Leucine, isoleucine and tyrosine side chains share this site with several lysines, so a binder faces a chemical problem: how to cover a greasy surface while accommodating the positive charges around it. The target is a heme-binding protein from Pseudomonadota.

Target sequence: MKHISNIKLIALGALFSTSLFAKDLPQKYQMTAEFAEQVAKDAISQCLDSQVNISASVVNDQGRLVFFYRGNNTGANTIHTSFRKAYTSASLKIPTSQLVMAVEAKGYSQLGKMEDDILLLTGGLPIYYKKTLIGAIGLSGAPNPLIEEECGKHAIAKLLGEKG

Starting minibinder, 80 residues: SQAYDDAIDAFIDAGYSKEEAEELFEKYSDVYEETGDLGSIYDAMREDNDDMYFDYDDDDDDNKKLIQVYIKLVIYFLLN

Backbone model:
């Protein structure tokens, strides 16, 4: 009987050992389909409150499309343009407006040949959660692209609880 | 080149000496050459400057200057 008790104790120790996580791999925040849908729809809703119709593309931190919503009464060109703005912002990790401004100030307006999907147009916004890039949103269809940018910034701030 | 000079000037405005700016420019140039990825420059700058981060409401002058350094580096490599 005492030897059986020792075997049971060893078996219990082994069961507790199996609950350990693999801690050697890095952990990071990631874009989800549910968040991408929420931020896209919220940005469109923000712009509708300002009487502006937009389409929204959300990409992950690798520039891959996660969610797209074509707003009513938007041109077909907003489909690809919103994606390219999101891709550019995810790749460069800053709002596309900051690059547009810097490029125009130096007279480099013909730059944008680095990659096929890079587009130096205002309306791309990176999405950060706790200083980690999780993706980006691209917004297209507004007559003033600064309106698109404000819609996106407000949606990101609302959903992530960041000041902003 | 003008883009090179603008990048060095951005480092100097951020508080680096000219010699430090030239050394860091070479370091971040090597990062881009090795990865082919401009976003890797941002990551390398964050490793060197723990406080560096993008913020929509950035009111930290030192952080703004580091983000301007990054923007000038991106423009340099888009031109070259």
């Amino acid at each position: 009987m005492k030897h059986i008790s020792n075997i049971k104790l060893i078996a219990l120790g082994a069961l507790f050992s199996t609950s350990l996580f693999a801690k050697d791999l890095p952990q990071k925040y990631q874009m989800t389909a549910e968040f991408a849908e929420q931020v896209a729809k919220d940005a469109i809703s923000q712009c509708l409150d300002s009487q502006v119709n937009i389409s929204a593309s959300v990409v992950n931190d690798q520039g891959r499309l996660v969610f797209f919503y074509r707003g009513n009464n938007t041109g077909a060109n907003t489909i690809h343009t919103s994606f390219r703005k999101a891709y550019t912002s995810a790749s460069l990790k800053i709002p596309t407006s900051q690059l547009v401004m810097a490029v125009e100030a130096k007279g480099y307006s013909q730059l944008g040949k680095m990659e096929d999907d890079i587009l130096l147009l205002t309306g791309g916004l990176p999405i950060y959660y706790k200083k980690t890039l999780i993706g980006a949103i691209g917004l297209s269809g507004a007559p003033n692209p600064l309106i698109e940018e404000e819609c996106g910034k407000h949606a990101i701030a609302k959903l992530l609880g960041e000041k902003g | 080149s003008q883009a090179y000079d603008d990048a060095i000037d951005a480092f100097i405005d951020a508080g680096y000496s000219k010699e430090e700016a030239e050394e860091l420019f070479e370091k971040y140039s090597d990062v881009y050459e090795e990865t082919g990825d401009l976003g890797s420059i941002y990551d390398a700058m964050r490793e060197d400057n723990d406080d560096m981060y993008f913020d929509y409401d950035d009111d930290d002058d030192d952080n703004k200057k580091l983000i301007q350094v990054y923007i000038k580096l991106v423009i340099y490599f888009l031109l070259n």

All structures here are models, and computation rather than measurement decides whether binding rises, falls or holds. Each step makes replacements in the binder and is compared with the template, the best design so far.

The first step changes Gly39 to Ser, Ile67 to Gly and Ile71 to Val. Gly39 grazes target Ser91 and Lys93, Ile67 grazes target Gln98, and Ile71 packs against target Ile94 and Gln98. If these were the only differences, would binding remain the same? No, it is predicted to decrease. Ser39 rests on target Lys93, but Gly67 has no steady contact, and Val71 keeps Gln98 while losing Ile94. Trimming nonpolar side chains may cost more than serine adds.

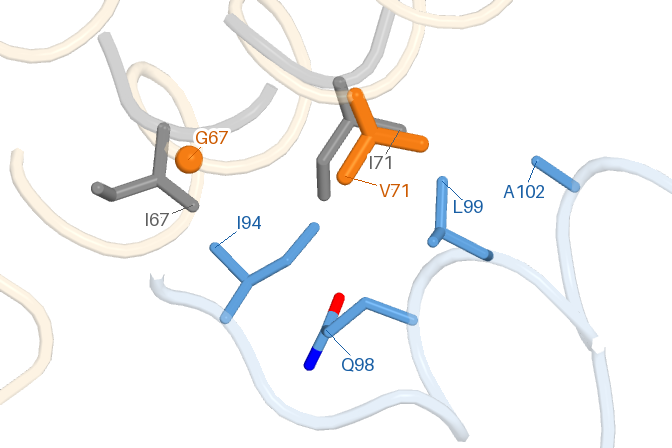
Ile71 to Val and Ile67 to Gly near target Ile94 and Gln98, with old side chains gray, new ones orange and target residues blue. Only one of the repeated predictions is pictured each time, with dashes for its possible hydrogen bonds; some don't hold up in repeat predictions, and the text doesn't count them.

Next come Asp37 to Asn, Tyr42 to Asp and Phe54 to Leu. Asp37 brushes target Ser91, Tyr42 lies against target Lys93, and Phe54 covers target Pro95, Pro126 and Tyr128. Is this variant affinity-enhancing, affinity-reducing or neutral? Strongly affinity-reducing, by prediction. The binder can no longer be placed reliably. Losing two broad aromatic faces at once is a plausible cause.

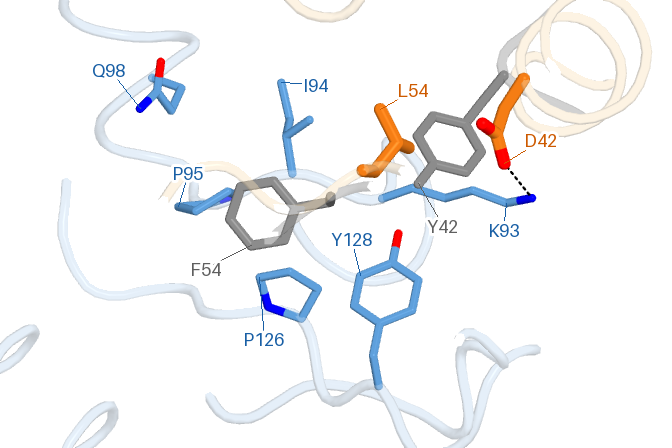
Phe54 to Leu and Tyr42 to Asp, with target Lys93, Pro95, Pro126 and Tyr128.

Ile67, in the binder's fourth helix, only skims target Gln98. Does changing Ile67 to Leu sacrifice binding strength? No, predicted strength is about preserved, and the template stays. Leu67 makes no lasting target contact. An exchange of similar side chains at the rim probably has little to disturb.

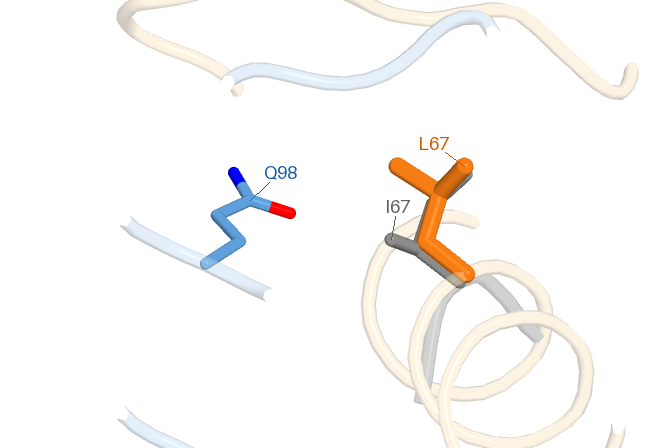
Ile67 to Leu beside target Gln98.

Now take Asp43 to Glu, Tyr56 to Val and Leu79 to Phe. Asp43 forms a salt bridge with target Lys93. Tyr56 packs on target Leu125, Pro126 and Lys153 and hydrogen-bonds to the Pro126 backbone, while Leu79 meets target Tyr108 and Leu111. Would binding hold steady? No, it is expected to fall. Glu43 keeps the bridge and Phe79 reaches additional target residues, including Val103, but Val56 merely grazes Lys153. Binder Arg46 also loses its hydrogen bond to the backbone of target Lys131. These losses may outweigh the wider contact at 79.

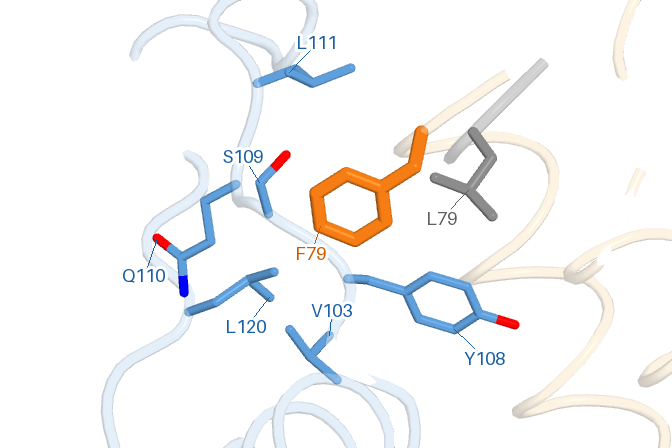
Leu79 to Phe among target Val103, Tyr108 and Leu111.

Three loop replacements follow: Asp37 to Gln, Met52 to Phe and Tyr53 to Phe. Asp37 just reaches target Ser91, Met52 has no steady partner, and Tyr53 leans on target Lys131. How should this variant be classified? As affinity-enhancing in the prediction, so it becomes the template with all three changes. Phe53 packs on both Tyr128 and Lys131 of the target, while Gln37 and Phe52 make no steady contact. Binder Phe54 trades target Pro126 and Tyr128 for Gln98, and Tyr56 loses its hydrogen bond. The loop may sit more favorably, but this step cannot divide the credit.

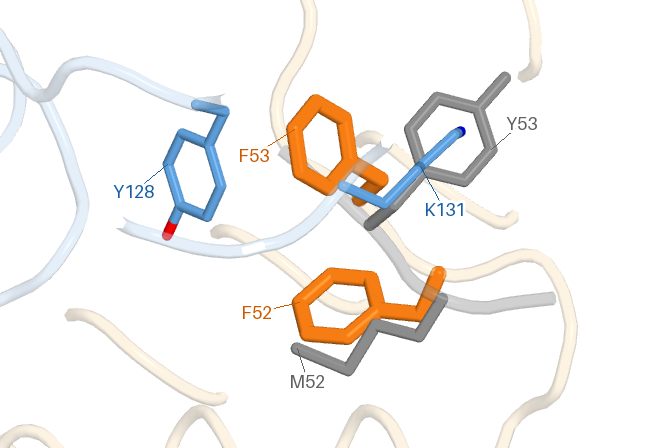
Tyr53 to Phe and Met52 to Phe, with target Tyr128 and Lys131.

In this template, Asp6 pairs with target Lys106 and hydrogen-bonds to target Tyr108, Tyr42 packs on target Lys93 and Ile94, and Leu78 touches target Leu111. Do Asp6 to Asn, Tyr42 to Arg and Leu78 to Ile together sacrifice strength? Yes, the computed loss is large, and no dependable binding position emerges. Asparagine cannot form the salt bridge, and arginine brings positive charge toward a lysine. Either could contribute.

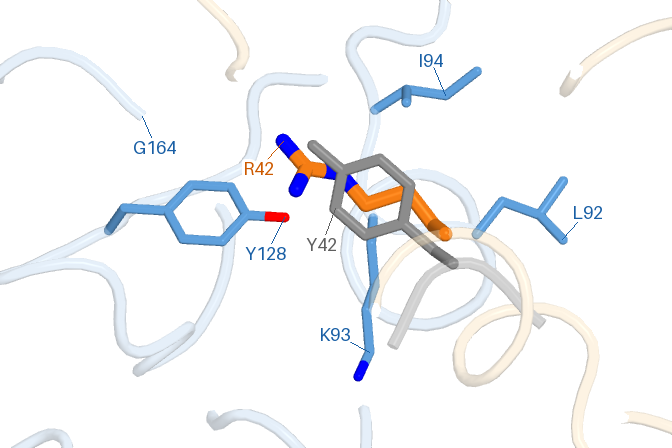
Tyr42 to Arg near target Leu92, Lys93 and Ile94.

Consider Asp43 to Glu, Asp57 to Tyr and Tyr70 to Phe. The aspartates form salt bridges with target Lys93 and Lys163, respectively. Tyr70 packs on target Ile94 and hydrogen-bonds to the backbone of target Leu92. Would binding stay as it is? No, it is predicted to drop sharply, leaving the complex uncertain. Since Glu43 keeps its bridge in an earlier step, the missing charge at 57 and hydroxyl at 70 are likelier suspects.

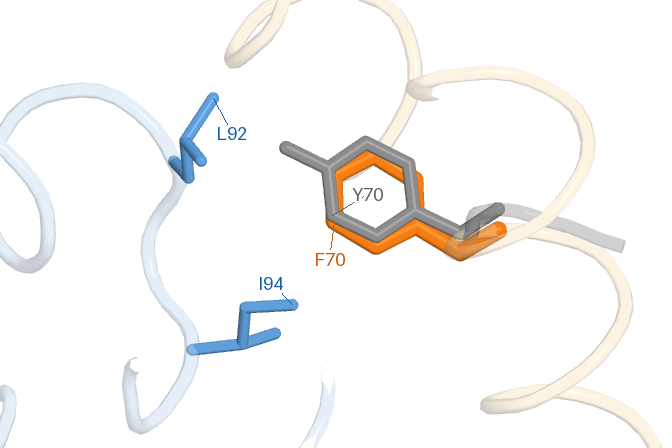
Tyr70 to Phe beside target Leu92 and Ile94.

Gln37, in the loop before the binder's third helix, has no steady target contact. Does Gln37 to Asp, which restores the starting residue, enhance affinity, reduce it or leave it alone? It reduces predicted affinity. Asp37 brushes target Ser91, and binder Tyr70 adds packing on target Leu92, so the contacts do not explain the decline. This single replacement does indicate that Gln37 contributes to the template's advantage.

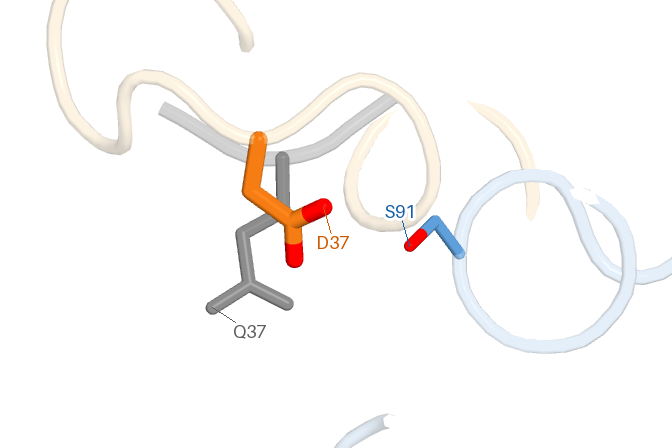
Gln37 to Asp beside target Ser91.

Leu78, near the end of the fourth helix, packs against target Leu111. Does Leu78 to Glu cost binding strength? Yes, a great deal in the model. Glu78 finds no steady partner and the binder shifts. Despite some new contacts elsewhere, binder Leu38 leaves target Leu92 and Gly39 loses its backbone hydrogen bond to target Ser91. A carboxylate is costly to strip of water, which probably makes it a poor neighbor for leucine.

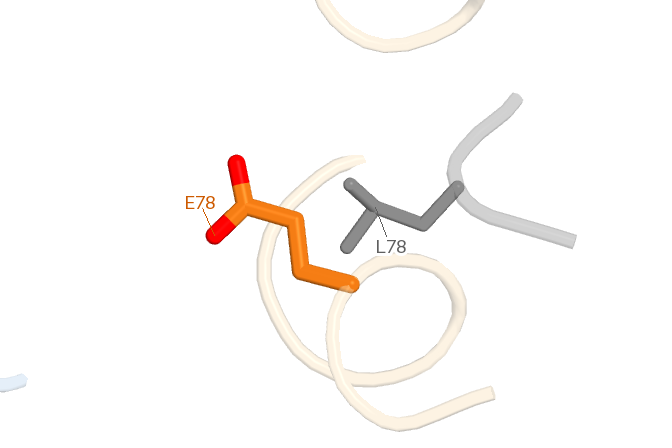
Leu78 to Glu, with the old binder laid onto the new pose and no target residue near enough to draw.

The next step combines Gly39 to Trp, Phe54 to Leu and Leu79 to Asn. Gly39 bonds backbone to backbone with target Ser91, Phe54 rests on target Pro95 and Gln98, and Leu79 on target Tyr108 and Leu111. Would binding be unchanged? No, a steep decrease is predicted, with no trustworthy arrangement of the two chains. Tryptophan may crowd a close backbone approach, while the other replacements give up nonpolar surface.

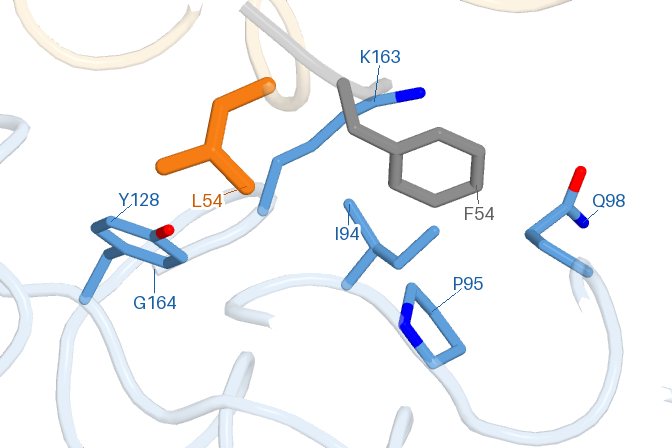
Phe54 to Leu near target Pro95, Gln98 and Tyr128, with the variant laid onto the earlier design's pose.

Take Asp6 to Arg, Phe54 to His and Ile71 to Thr. Asp6 engages target Lys106 and Tyr108, Phe54 covers target Pro95 and Gln98, and Ile71 also packs on that glutamine. Is the variant enhancing, reducing or neutral? Its expected affinity is greatly reduced, and its position on the target is unresolved. Arginine could repel Lys106, and two nonpolar contacts become more polar, so several causes are possible.

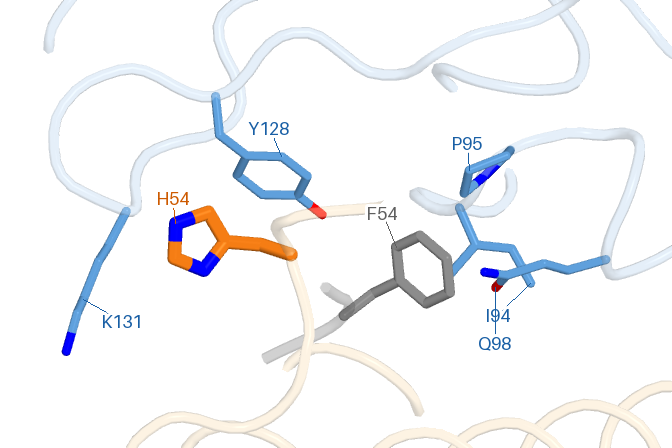
Phe54 to His with target Ile94, Pro95, Gln98 and Tyr128.

Leu38 sits on target Leu92, Gly39 hydrogen-bonds to target Ser91, and Phe54 lies over target Pro95 and Gln98. Do Leu38 to Phe, Gly39 to Ala and Phe54 to His give up strength? Yes, by a wide predicted margin. Phe38 still packs on Leu92, but Ala39 touches target Lys93 and lacks the backbone bond, while His54 only skims Gln98. Even a methyl may hinder the approach at 39, and histidine seems a poor substitute for phenylalanine, though neither is tested alone.

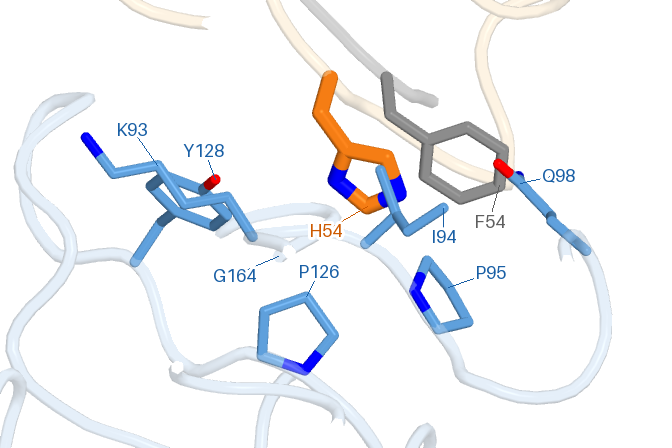
Phe54 to His near target Pro95, Gln98, Pro126 and Tyr128.

Ile71 extends from the fourth helix to pack on target Gln98. If Ile71 to Asn were the only difference, would binding remain the same? No, it is computed to decrease greatly, and no convincing complex forms. Target Ile94, Leu99 and Ala102 lie nearby, so an amide here probably loses water without finding enough hydrogen-bond partners.

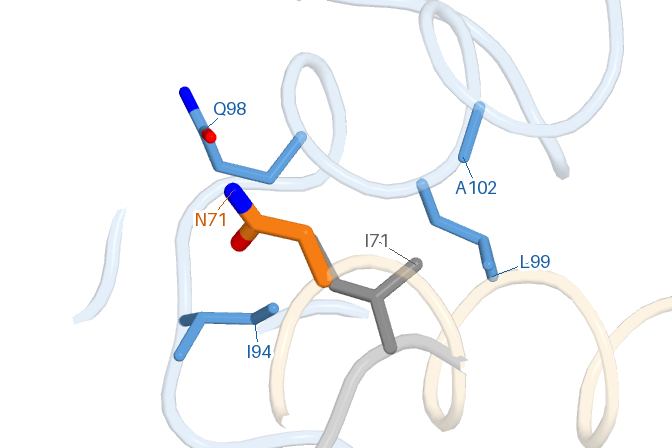
Ile71 to Asn near target Ile94, Gln98, Leu99 and Ala102, with the variant laid onto the earlier design's pose.

Now come Arg46 to Asp, Tyr70 to Ile and Ile71 to Phe. Arg46 and Tyr70 hydrogen-bond to the target backbone at Lys131 and Leu92, respectively. Tyr70 also packs on target Ile94, and Ile71 on target Gln98. Which class does this variant fall into? Strongly affinity-reducing, as modelled, with no reliable placement. Both hydrogen-bond donors are gone, and a rigid ring may fit poorly where isoleucine sits.

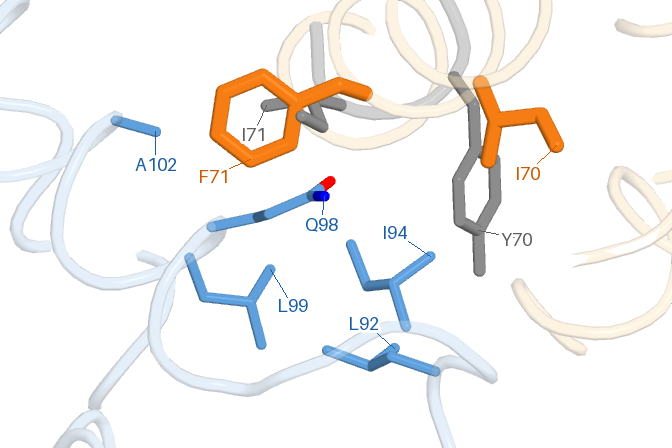
Ile71 to Phe and Tyr70 to Ile, with target Leu92, Ile94 and Gln98.

Along one face of the fourth helix, Ile71 meets target Gln98, Ile75 meets target Leu99 and Tyr108, and Leu79 meets target Tyr108 and Leu111. Do Ile71 to Lys, Ile75 to Leu and Leu79 to Gln sacrifice strength? Yes, predicted strength falls far, and where the binder sits becomes unclear. A charge and an amide likely disrupt this nonpolar stripe, obscuring any effect of the milder change at 75.

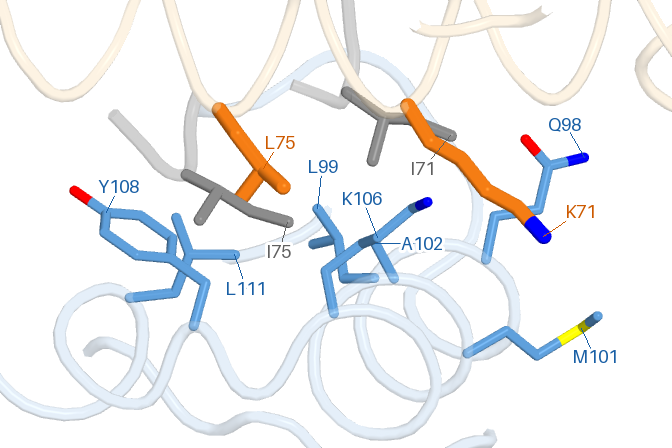
Ile75 to Leu and Ile71 to Lys, with target Gln98, Leu99, Ala102 and Tyr108.

Another step joins Asp6 to Gly, Lys72 to Arg and Leu78 to Val. Asp6 holds target Lys106 and Tyr108, Lys72 grazes that same lysine, and Leu78 packs on target Leu111. Would binding stay level? No, a large decrease is expected. The binder shifts: Gly6 has no steady contact, Arg72 lies on target Tyr108, and Val78 meets target Met114 instead of Leu111. The backbone bond at Gly39 also goes. Removing one anchor and shortening another may let the binder slide.

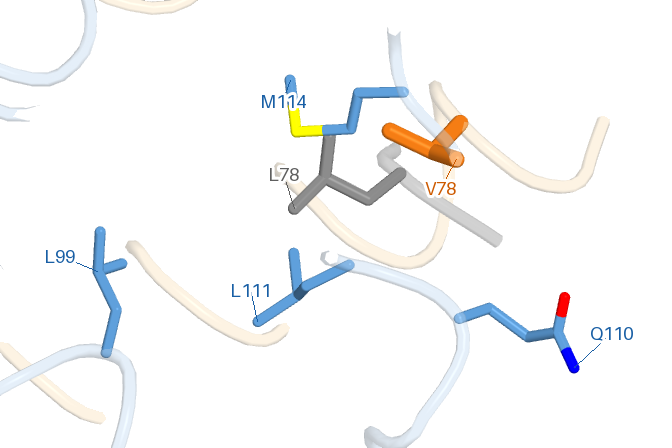
Leu78 to Val near target Leu99, Leu111 and Met114.

Lys72 of the fourth helix makes only glancing contact with target Lys106. Is Lys72 to Met affinity-enhancing, affinity-reducing or neutral? Affinity-enhancing, by prediction, and the variant becomes the template. Met72 packs on Lys106. Binder Ala3 gains packing and a hydrogen bond with target Tyr108, and Ile71 regains target Ile94, although Val74 leaves target Leu99. Methionine probably relieves repulsion between two positive charges while offering a flexible nonpolar surface to the lysine's carbon chain.

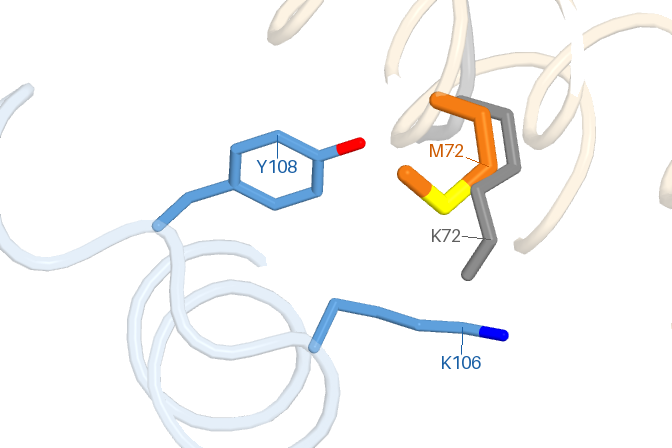
Lys72 to Met beside target Lys106 and Tyr108.

This template is the best design overall, carrying Asp37 to Gln, Met52 to Phe, Tyr53 to Phe and Lys72 to Met. It is predicted to bind far better than the start, with a confidently modelled interface.

Final sequence: SQAYDDAIDAFIDAGYSKEEAEELFEKYSDVYEETGQLGSIYDAMREDNDDFFFDYDDDDDDNKKLIQVYIMLVIYFLLN

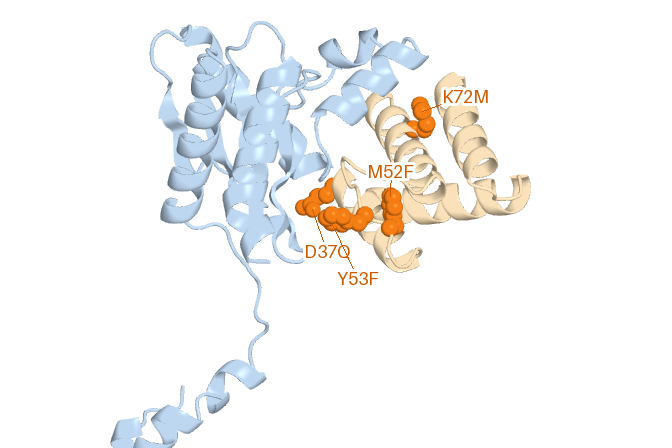
The whole final complex, with the target pale blue, the binder pale orange and side chains that differ from the start as orange spheres.

The predictions favor a nonpolar helical face, with binder Ile71, Val74, Ile75, Leu78 and Leu79 covering target Leu92, Ile94, Leu99, Tyr108 and Leu111. Single replacements argue against asparagine at 71 and glutamate at 78. They favor uncharged methionine at 72, next to target Lys106, and glutamine over aspartate at 37, while 67 tolerates leucine.

The remaining preferences rest on contacts and combined replacements, so they are less certain. The predictions favor aromatic rings at binder positions 42, 53, 54 and 56, against target Lys93, Tyr128, Pro95 and Lys153, and room for a close backbone approach at Gly39. They also favor keeping binder Asp6 by target Tyr108, an acid at 43 opposite target Lys93, and the hydrogen bonds from Arg46 and Tyr70 to the target backbone. They disfavor shrinking the rings, putting polar groups into the nonpolar stripe and pointing positive charges at the target's lysines.